A tyrosine in a loop, with a tryptophan right after it, marks this binding site on the Nudix hydrolase domain of RNA pyrophosphohydrolase from Polaromonas naphthalenivorans. All structures and binding effects described here were computed, not measured in a laboratory.

Target sequence: GFRPNVGIILLNQRSQVFWGKRIRTHSWQFPQGGIDRGENPEQAMFRELHEEVGLHPQHVQVLARTRDWLRYEVPDRFIRRDARGHYKGQKQIWFLLQLVGHDWDLNLRATNHPEFDAWRWNDYWVPLDVVVEFKRGVYEMALT

Starting binder, a three-helix minibinder of 70 residues: MLTEEEKERMERVFKRAKELLEDPDLDEDDRFEIKMLMLVAALAYAYQNGEIKTPESFDKYVKAVNELIQ

The binder's second helix lay across a hydrophobic surface running from that tyrosine, the target's Tyr124, past Leu128 to Phe30 and Trp94. Each trial altered the working design, meaning the best so far, and was compared with it. Changed residues always belong to the binder, and the residues they touch to the target.

## Trial 1: Leu20Ile

Leu20, in the first helix, rested against the target's Val132, Lys135, Arg136 and Tyr139. My read of the prediction for Leu20Ile was no real difference in affinity, so leucine stayed. Isoleucine lost Tyr139 but kept the other contacts, while binder Lys35 reached Tyr72. Either branched hydrocarbon seemed able to cover this patch.

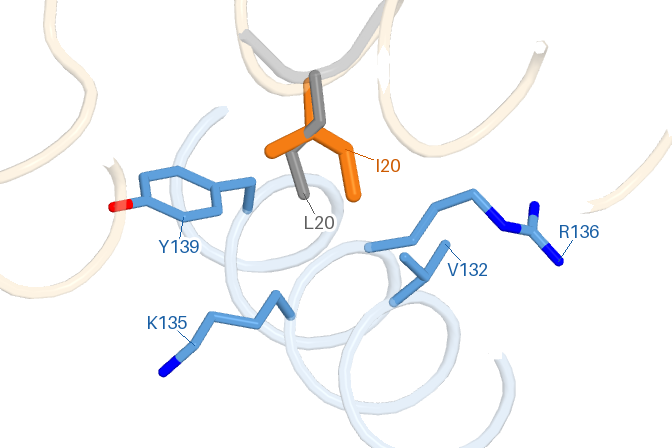
Leu20Ile beside target Val132, Lys135, Arg136 and Tyr139, with the old side chain gray, the new one orange and the target's residues blue. Each close-up shows one of several predicted models, with close polar atoms joined by dashes; the text goes by what most predictions agree on, which may be fewer bonds.

## Trial 2: Ala41Pro/Ile69Val

Ala41, in the middle of the second helix, grazed the target's Tyr124 and Leu128, while Ile69, in the third, had no consistent partner. The pair was predicted to weaken binding and was dropped. Proline met Tyr124 and Trp125, and valine stayed clear of the target, but binder Val40, Tyr47 and Asn66 lost contact with Trp94, Leu11 and Leu70, respectively. Proline cannot donate a helical backbone hydrogen bond, making it the likelier culprit, though it was not tested alone.

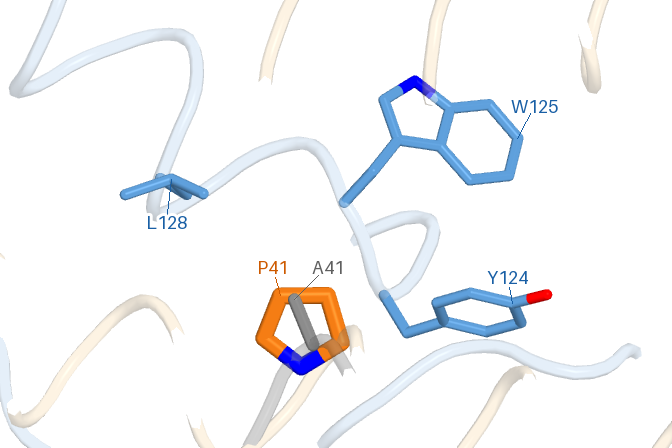
Ala41Pro with target Tyr124, Trp125 and Leu128.

## Trial 3: Gln48Ala

Gln48, late in the second helix, hydrogen-bonded to the target's Ser15 and leaned on Tyr124. Next to the working design, Gln48Ala was predicted to bind better, and it was carried forward. Alanine only brushed those residues, so the contacts do not explain the gain. Perhaps holding a long, flexible side chain in place cost more than its hydrogen bond returned.

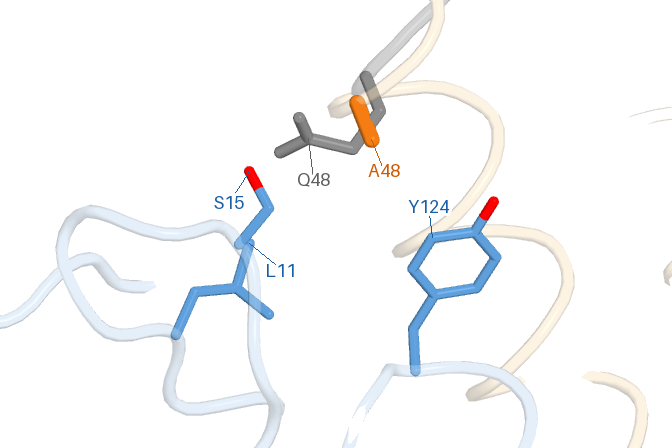
Gln48Ala with target Leu11, Ser15 and Tyr124.

## Trial 4: Phe14Met/Glu33Gln

Phe14, in the first helix, lay against the target's Leu128, and Glu33, in the second, skimmed Val131 and Lys135. In the model, the changes seemed to leave affinity intact, and neither was kept. Methionine made only light contact with Leu128, and glutamine sat much as glutamate had. Neither the ring nor the charge appeared essential.

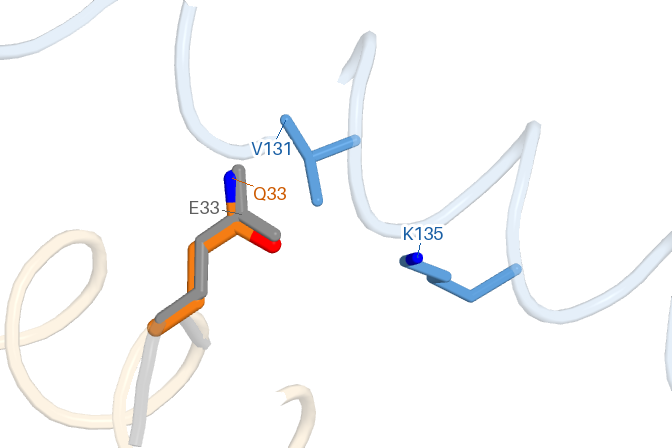
Glu33Gln with target Val131 and Lys135.

## Trial 5: Ile34Val

Ile34, in the second helix, was in faint contact with the target's Leu128 and Val132. The model put Ile34Val on par with the working design, which stood. Valine touched Lys135, binder Glu33 formed a salt bridge to that lysine, and binder Met36 reached Trp94. These additions may have been too minor to matter.

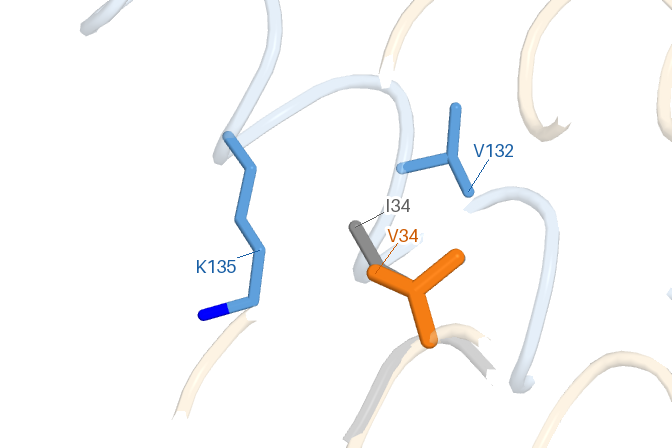
Ile34Val with target Val132 and Lys135.

## Trial 6: Val13Ile/Asp23Asn

Val13, in the first helix, sat against the target's Leu128 and Asp129, and Asp23, in the following loop, grazed Tyr139. The computed outcome was positive for binding, and both changes entered the working design. Isoleucine kept valine's partners and added Trp125, while asparagine met Met141. An extra carbon reaching an aromatic ring and a lost charge beside a hydrophobic residue could each have helped, but the trial did not separate them.

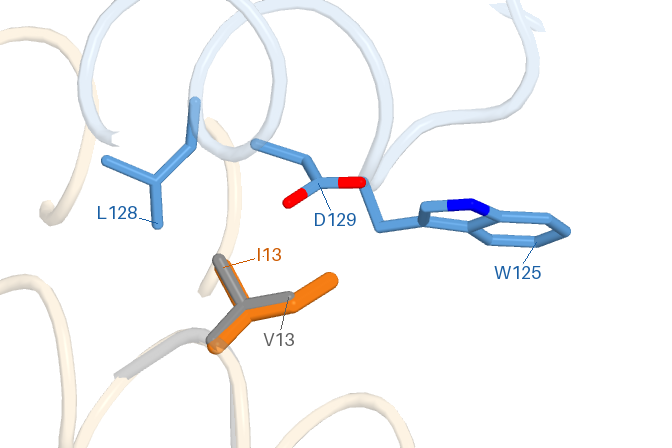
Val13Ile with target Trp125, Leu128 and Asp129.

## Trial 7: Leu37Phe/Ala41Ile

In the second helix, Leu37 nestled among the target's Phe30, Pro127, Leu128 and Val131, and Ala41 now rested on Leu128. I read the prediction as a loss in affinity, and both changes were discarded. Phenylalanine added Trp19 and isoleucine added Tyr124 and Pro127, but binder Glu19 lost its salt bridge to Arg136. Enlarging neighbors on one helical face may have crowded an already snug fit.

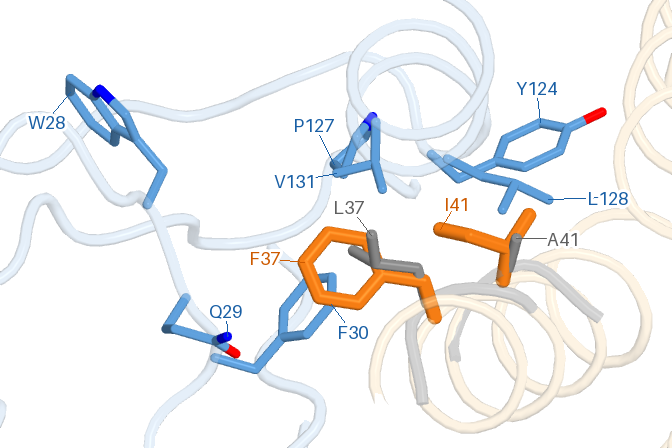
Leu37Phe/Ala41Ile with target Phe30, Tyr124, Pro127, Leu128 and Val131.

## Trial 8: Tyr45Phe

Tyr45, in the second helix, lay against the target's Tyr124. With Tyr45Phe, the binder was expected to bind no differently, so tyrosine remained. Phenylalanine made the same contact, suggesting that the hydroxyl contributed little.

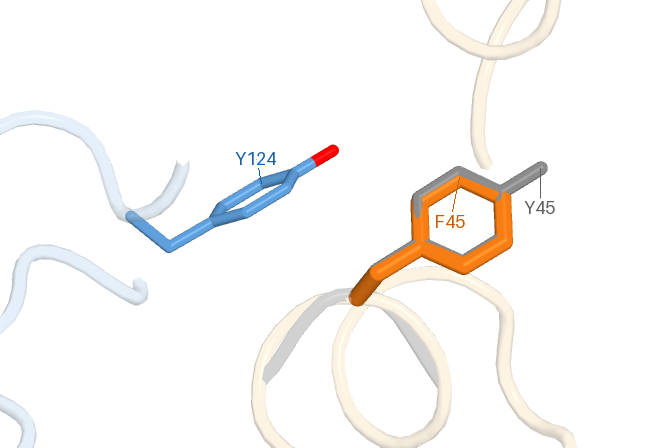
Tyr45Phe with target Tyr124.

## Trial 9: Leu26Tyr/Val40Leu

Leu26, in the first loop, touched the target's Tyr139, and Val40, in the second helix, sat against Ile9, Phe30 and Trp94. Beside the working design, this variant was predicted to bind far worse and was rejected. Tyrosine added Lys135, leucine kept valine's partners, and binder Asp29 gained a salt bridge to Arg77. However, binder Leu20, Leu37 and Leu39 lost Lys135, Phe30 and Trp94, respectively. Leucine may have wedged the helix away from the target, or tyrosine may have displaced its neighbors.

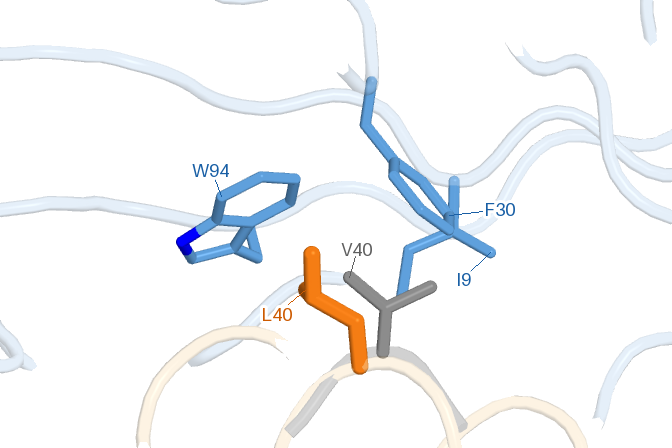
Val40Leu with target Ile9, Phe30 and Trp94.

## Trial 10: Tyr45Phe/Ala48Asn

In the second helix, Tyr45 leaned on the target's Tyr124, while Ala48 brushed Ser15 and Tyr124. Predicted affinity seemed unchanged, and the pair was set aside. Phenylalanine held Tyr124 and asparagine restored a hydrogen bond to Ser15, while binder Met10 lost Trp125. Since alanine matched asparagine here and had beaten glutamine, a short side chain seemed to matter more than that bond.

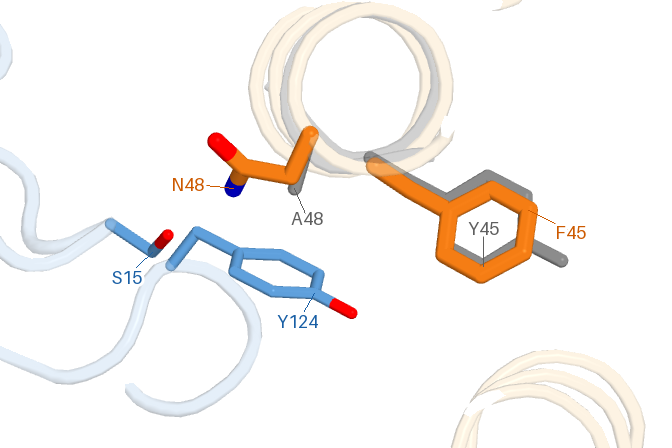
Tyr45Phe/Ala48Asn with target Ser15 and Tyr124.

## Trial 11: Ala41Asp

Ala41's methyl group lay against the target's Leu128. By the model, Ala41Asp was likely a far poorer binder than the working design, and alanine stayed. Aspartate only skimmed Tyr124, Trp125 and Leu128, and binder Leu20 lost Arg136. Stripping water from a charge in such hydrophobic surroundings was probably costly. Together with the proline and isoleucine variants, this suggested a site suited to a small, nonpolar, helix-friendly residue.

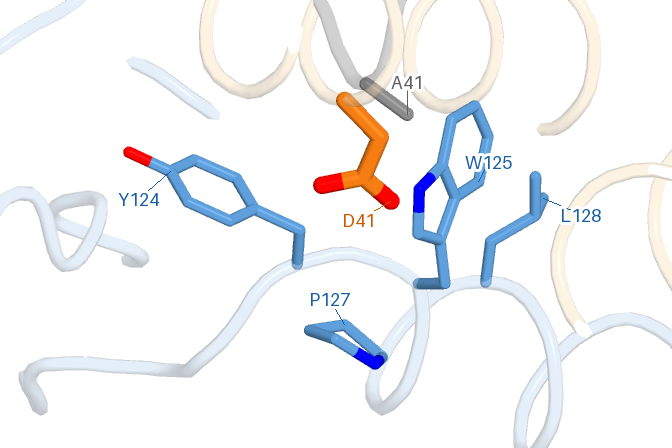
Ala41Asp with target Tyr124, Trp125, Pro127 and Leu128.

## Trial 12: Leu39Met/Asp59Glu

Leu39, in the second helix, touched the target's Leu70 and Trp94, and Asp59, in the third, hydrogen-bonded to the backbone of Arg67. The computed outcome was flat for binding, so neither change was adopted. Methionine kept only Trp94, while glutamate preserved the bond and also lay along Arg67. Binder Tyr47 gained a hydrogen bond to Gln98, and binder Met36 replaced Leu37 against Phe30. The gains and losses may have canceled.

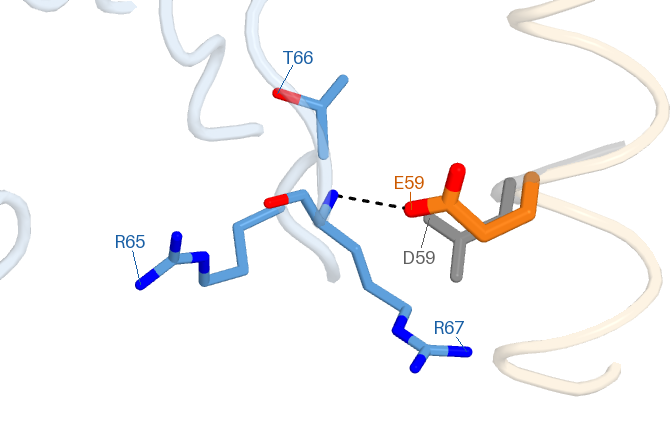
Asp59Glu with target Arg65, Thr66 and Arg67.

## Trial 13: Leu26Met/Asp27Glu/Lys35Arg

In the first loop, Leu26 rested on the target's Tyr139 and Asp27 hydrogen-bonded to it through the backbone. Lys35, in the second helix, grazed Tyr72. My reading of the model was no real change in affinity, and the working design stood. Both Tyr139 contacts survived, arginine found no lasting partner, and binder Met36 lost Tyr72. A backbone bond depends little on its side chain, which may explain the tolerance at position 27.

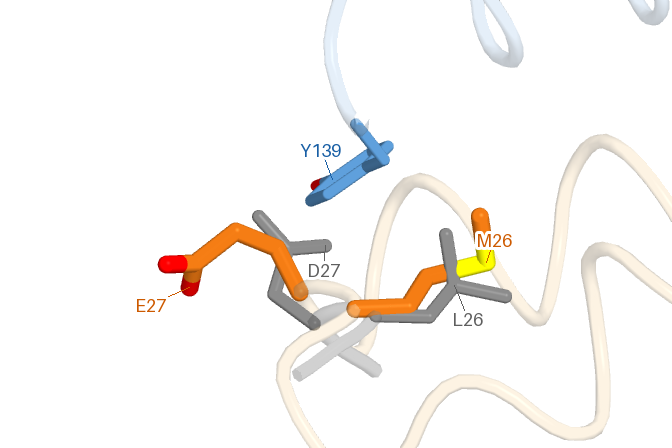
Leu26Met/Asp27Glu with target Tyr139.

## Trial 14: Leu39Met/Asn66His/Gln70Asn

Leu39 lay against the target's Leu70 and Trp94, Asn66 in the third helix also met Leu70, and the terminal Gln70 brushed Arg71 and Tyr72. These changes left predicted binding about the same and were not retained. Histidine added Tyr72 and a hydrogen bond to the Arg71 backbone, methionine gave up Leu70, and asparagine only grazed Tyr72. Binder Glu56 gained a salt bridge to Arg67, while binder Leu37 lost Phe30. New polar contacts at the rim probably bought little, as water competes for them.

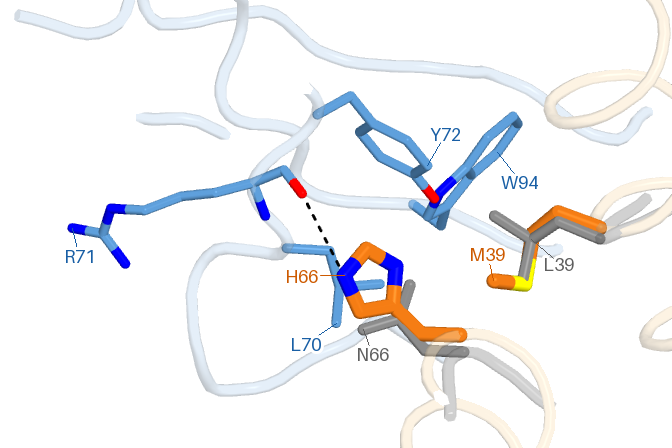
Leu39Met/Asn66His with target Leu70, Arg71, Tyr72 and Trp94.

## Trial 15: Glu28Pro/Phe32Tyr/Leu39Met

Along the second helix, Glu28 touched the target's Pro75 and Phe78, Phe32 touched Tyr72 and Gln90, and Leu39 touched Leu70 and Trp94. Against the working design, this variant was modelled to bind better, and all three changes were carried forward. Proline kept Pro75, methionine kept Leu70, and tyrosine lay against Tyr72 and Val74 while hydrogen-bonding to Gln90. Binder Asp29 formed a salt bridge to Arg77, and binder Leu43 and Ile52 reached Trp94 and Ala64, respectively.

Proline suits the start of a helix, where its missing backbone hydrogen is not needed, and tyrosine's hydroxyl had found a partner. Either could have helped, but no change was isolated, and Leu39Met had previously appeared only in neutral variants.

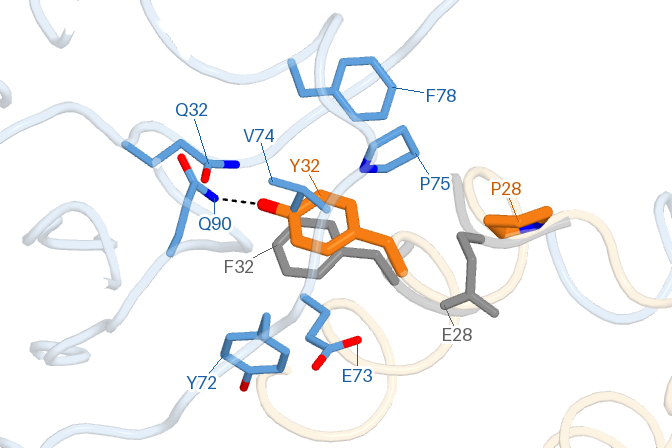
Glu28Pro/Phe32Tyr with target Tyr72, Val74, Pro75, Phe78 and Gln90.

## Trial 16: Pro55Ser/Asn66His/Gln70Asn

Pro55, early in the third helix, had no regular target contact, while Asn66 touched the target's Leu70 and Gln70 skimmed Arg71. The changes appeared to diminish computed affinity and were dropped. Serine met Ala64 and hydrogen-bonded to the Arg65 backbone, and histidine and asparagine behaved as in trial 14. However, binder Leu37 lost Phe30 and Pro127, and binder Lys35 lost Tyr72. Removing a proline that steadied the helix start may have been responsible, although the background also differed from that earlier, neutral trial.

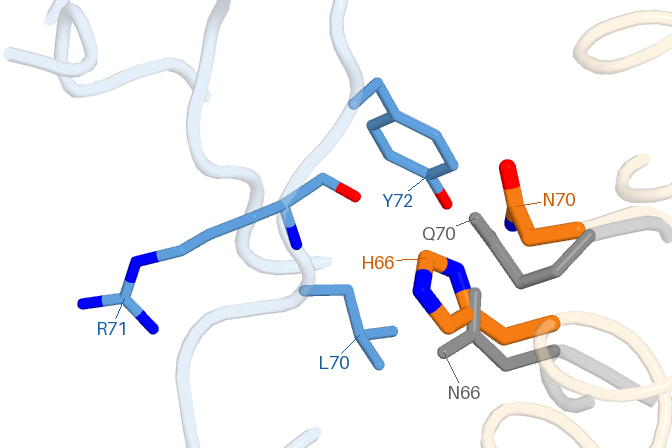
Asn66His/Gln70Asn with target Leu70, Arg71 and Tyr72.

## The resulting design

The best design came from trial 15 and carried Val13Ile/Asp23Asn/Glu28Pro/Phe32Tyr/Leu39Met/Gln48Ala. It was predicted to bind far better than the starting binder, with a confidently modelled interface.

Final sequence: MLTEEEKERMERIFKRAKELLENPDLDPDDRYEIKMLMMVAALAYAYANGEIKTPESFDKYVKAVNELIQ

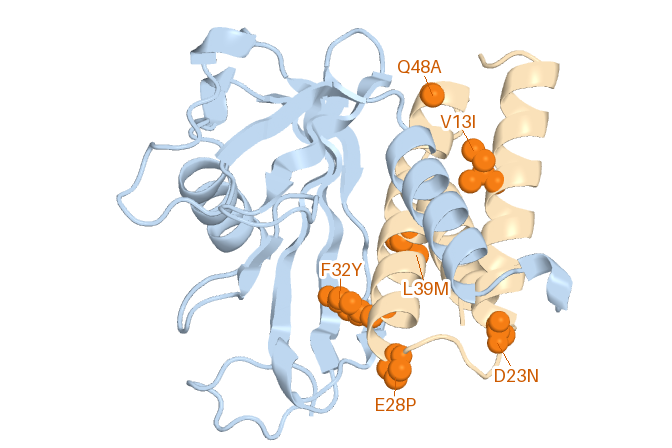
The whole final complex, with the target pale blue, the binder pale orange and the side chains that differ from the start as orange spheres.

## What this target wants

The predictions favored a closely fitted hydrophobic face on the binder's second helix: Leu37 against the target's Phe30, Pro127, Leu128 and Val131, Val40 and Leu43 against Ile9 and Trp94, and Ala41 against Leu128. Near the target's Tyr124, either tyrosine or phenylalanine served at binder position 45, and a short side chain suited 48. The first helix supplied further hydrophobic cover, with Ile13 at the target's Trp125 and Leu128, and leucine or isoleucine at position 20 near Val132.

At the rim, the favored design placed binder Pro28 by the target's Pro75 and binder Tyr32 by Tyr72 and Gln90, although these arrived together. Binder Arg16, Glu19, Asp29 and Asp30 complemented the charges of target Glu133, Arg136, Arg77 and Lys135, respectively.

The clearest thing to avoid was a negative charge at binder position 41. Variants with a mid-helix proline there, extra bulk at 37 and 41 or at 26 and 40, or serine in place of Pro55 also fared worse in the predictions, though always with several changes at once. Added contacts often brought no predicted gain, and preserving the fit of the central helix appeared to matter more.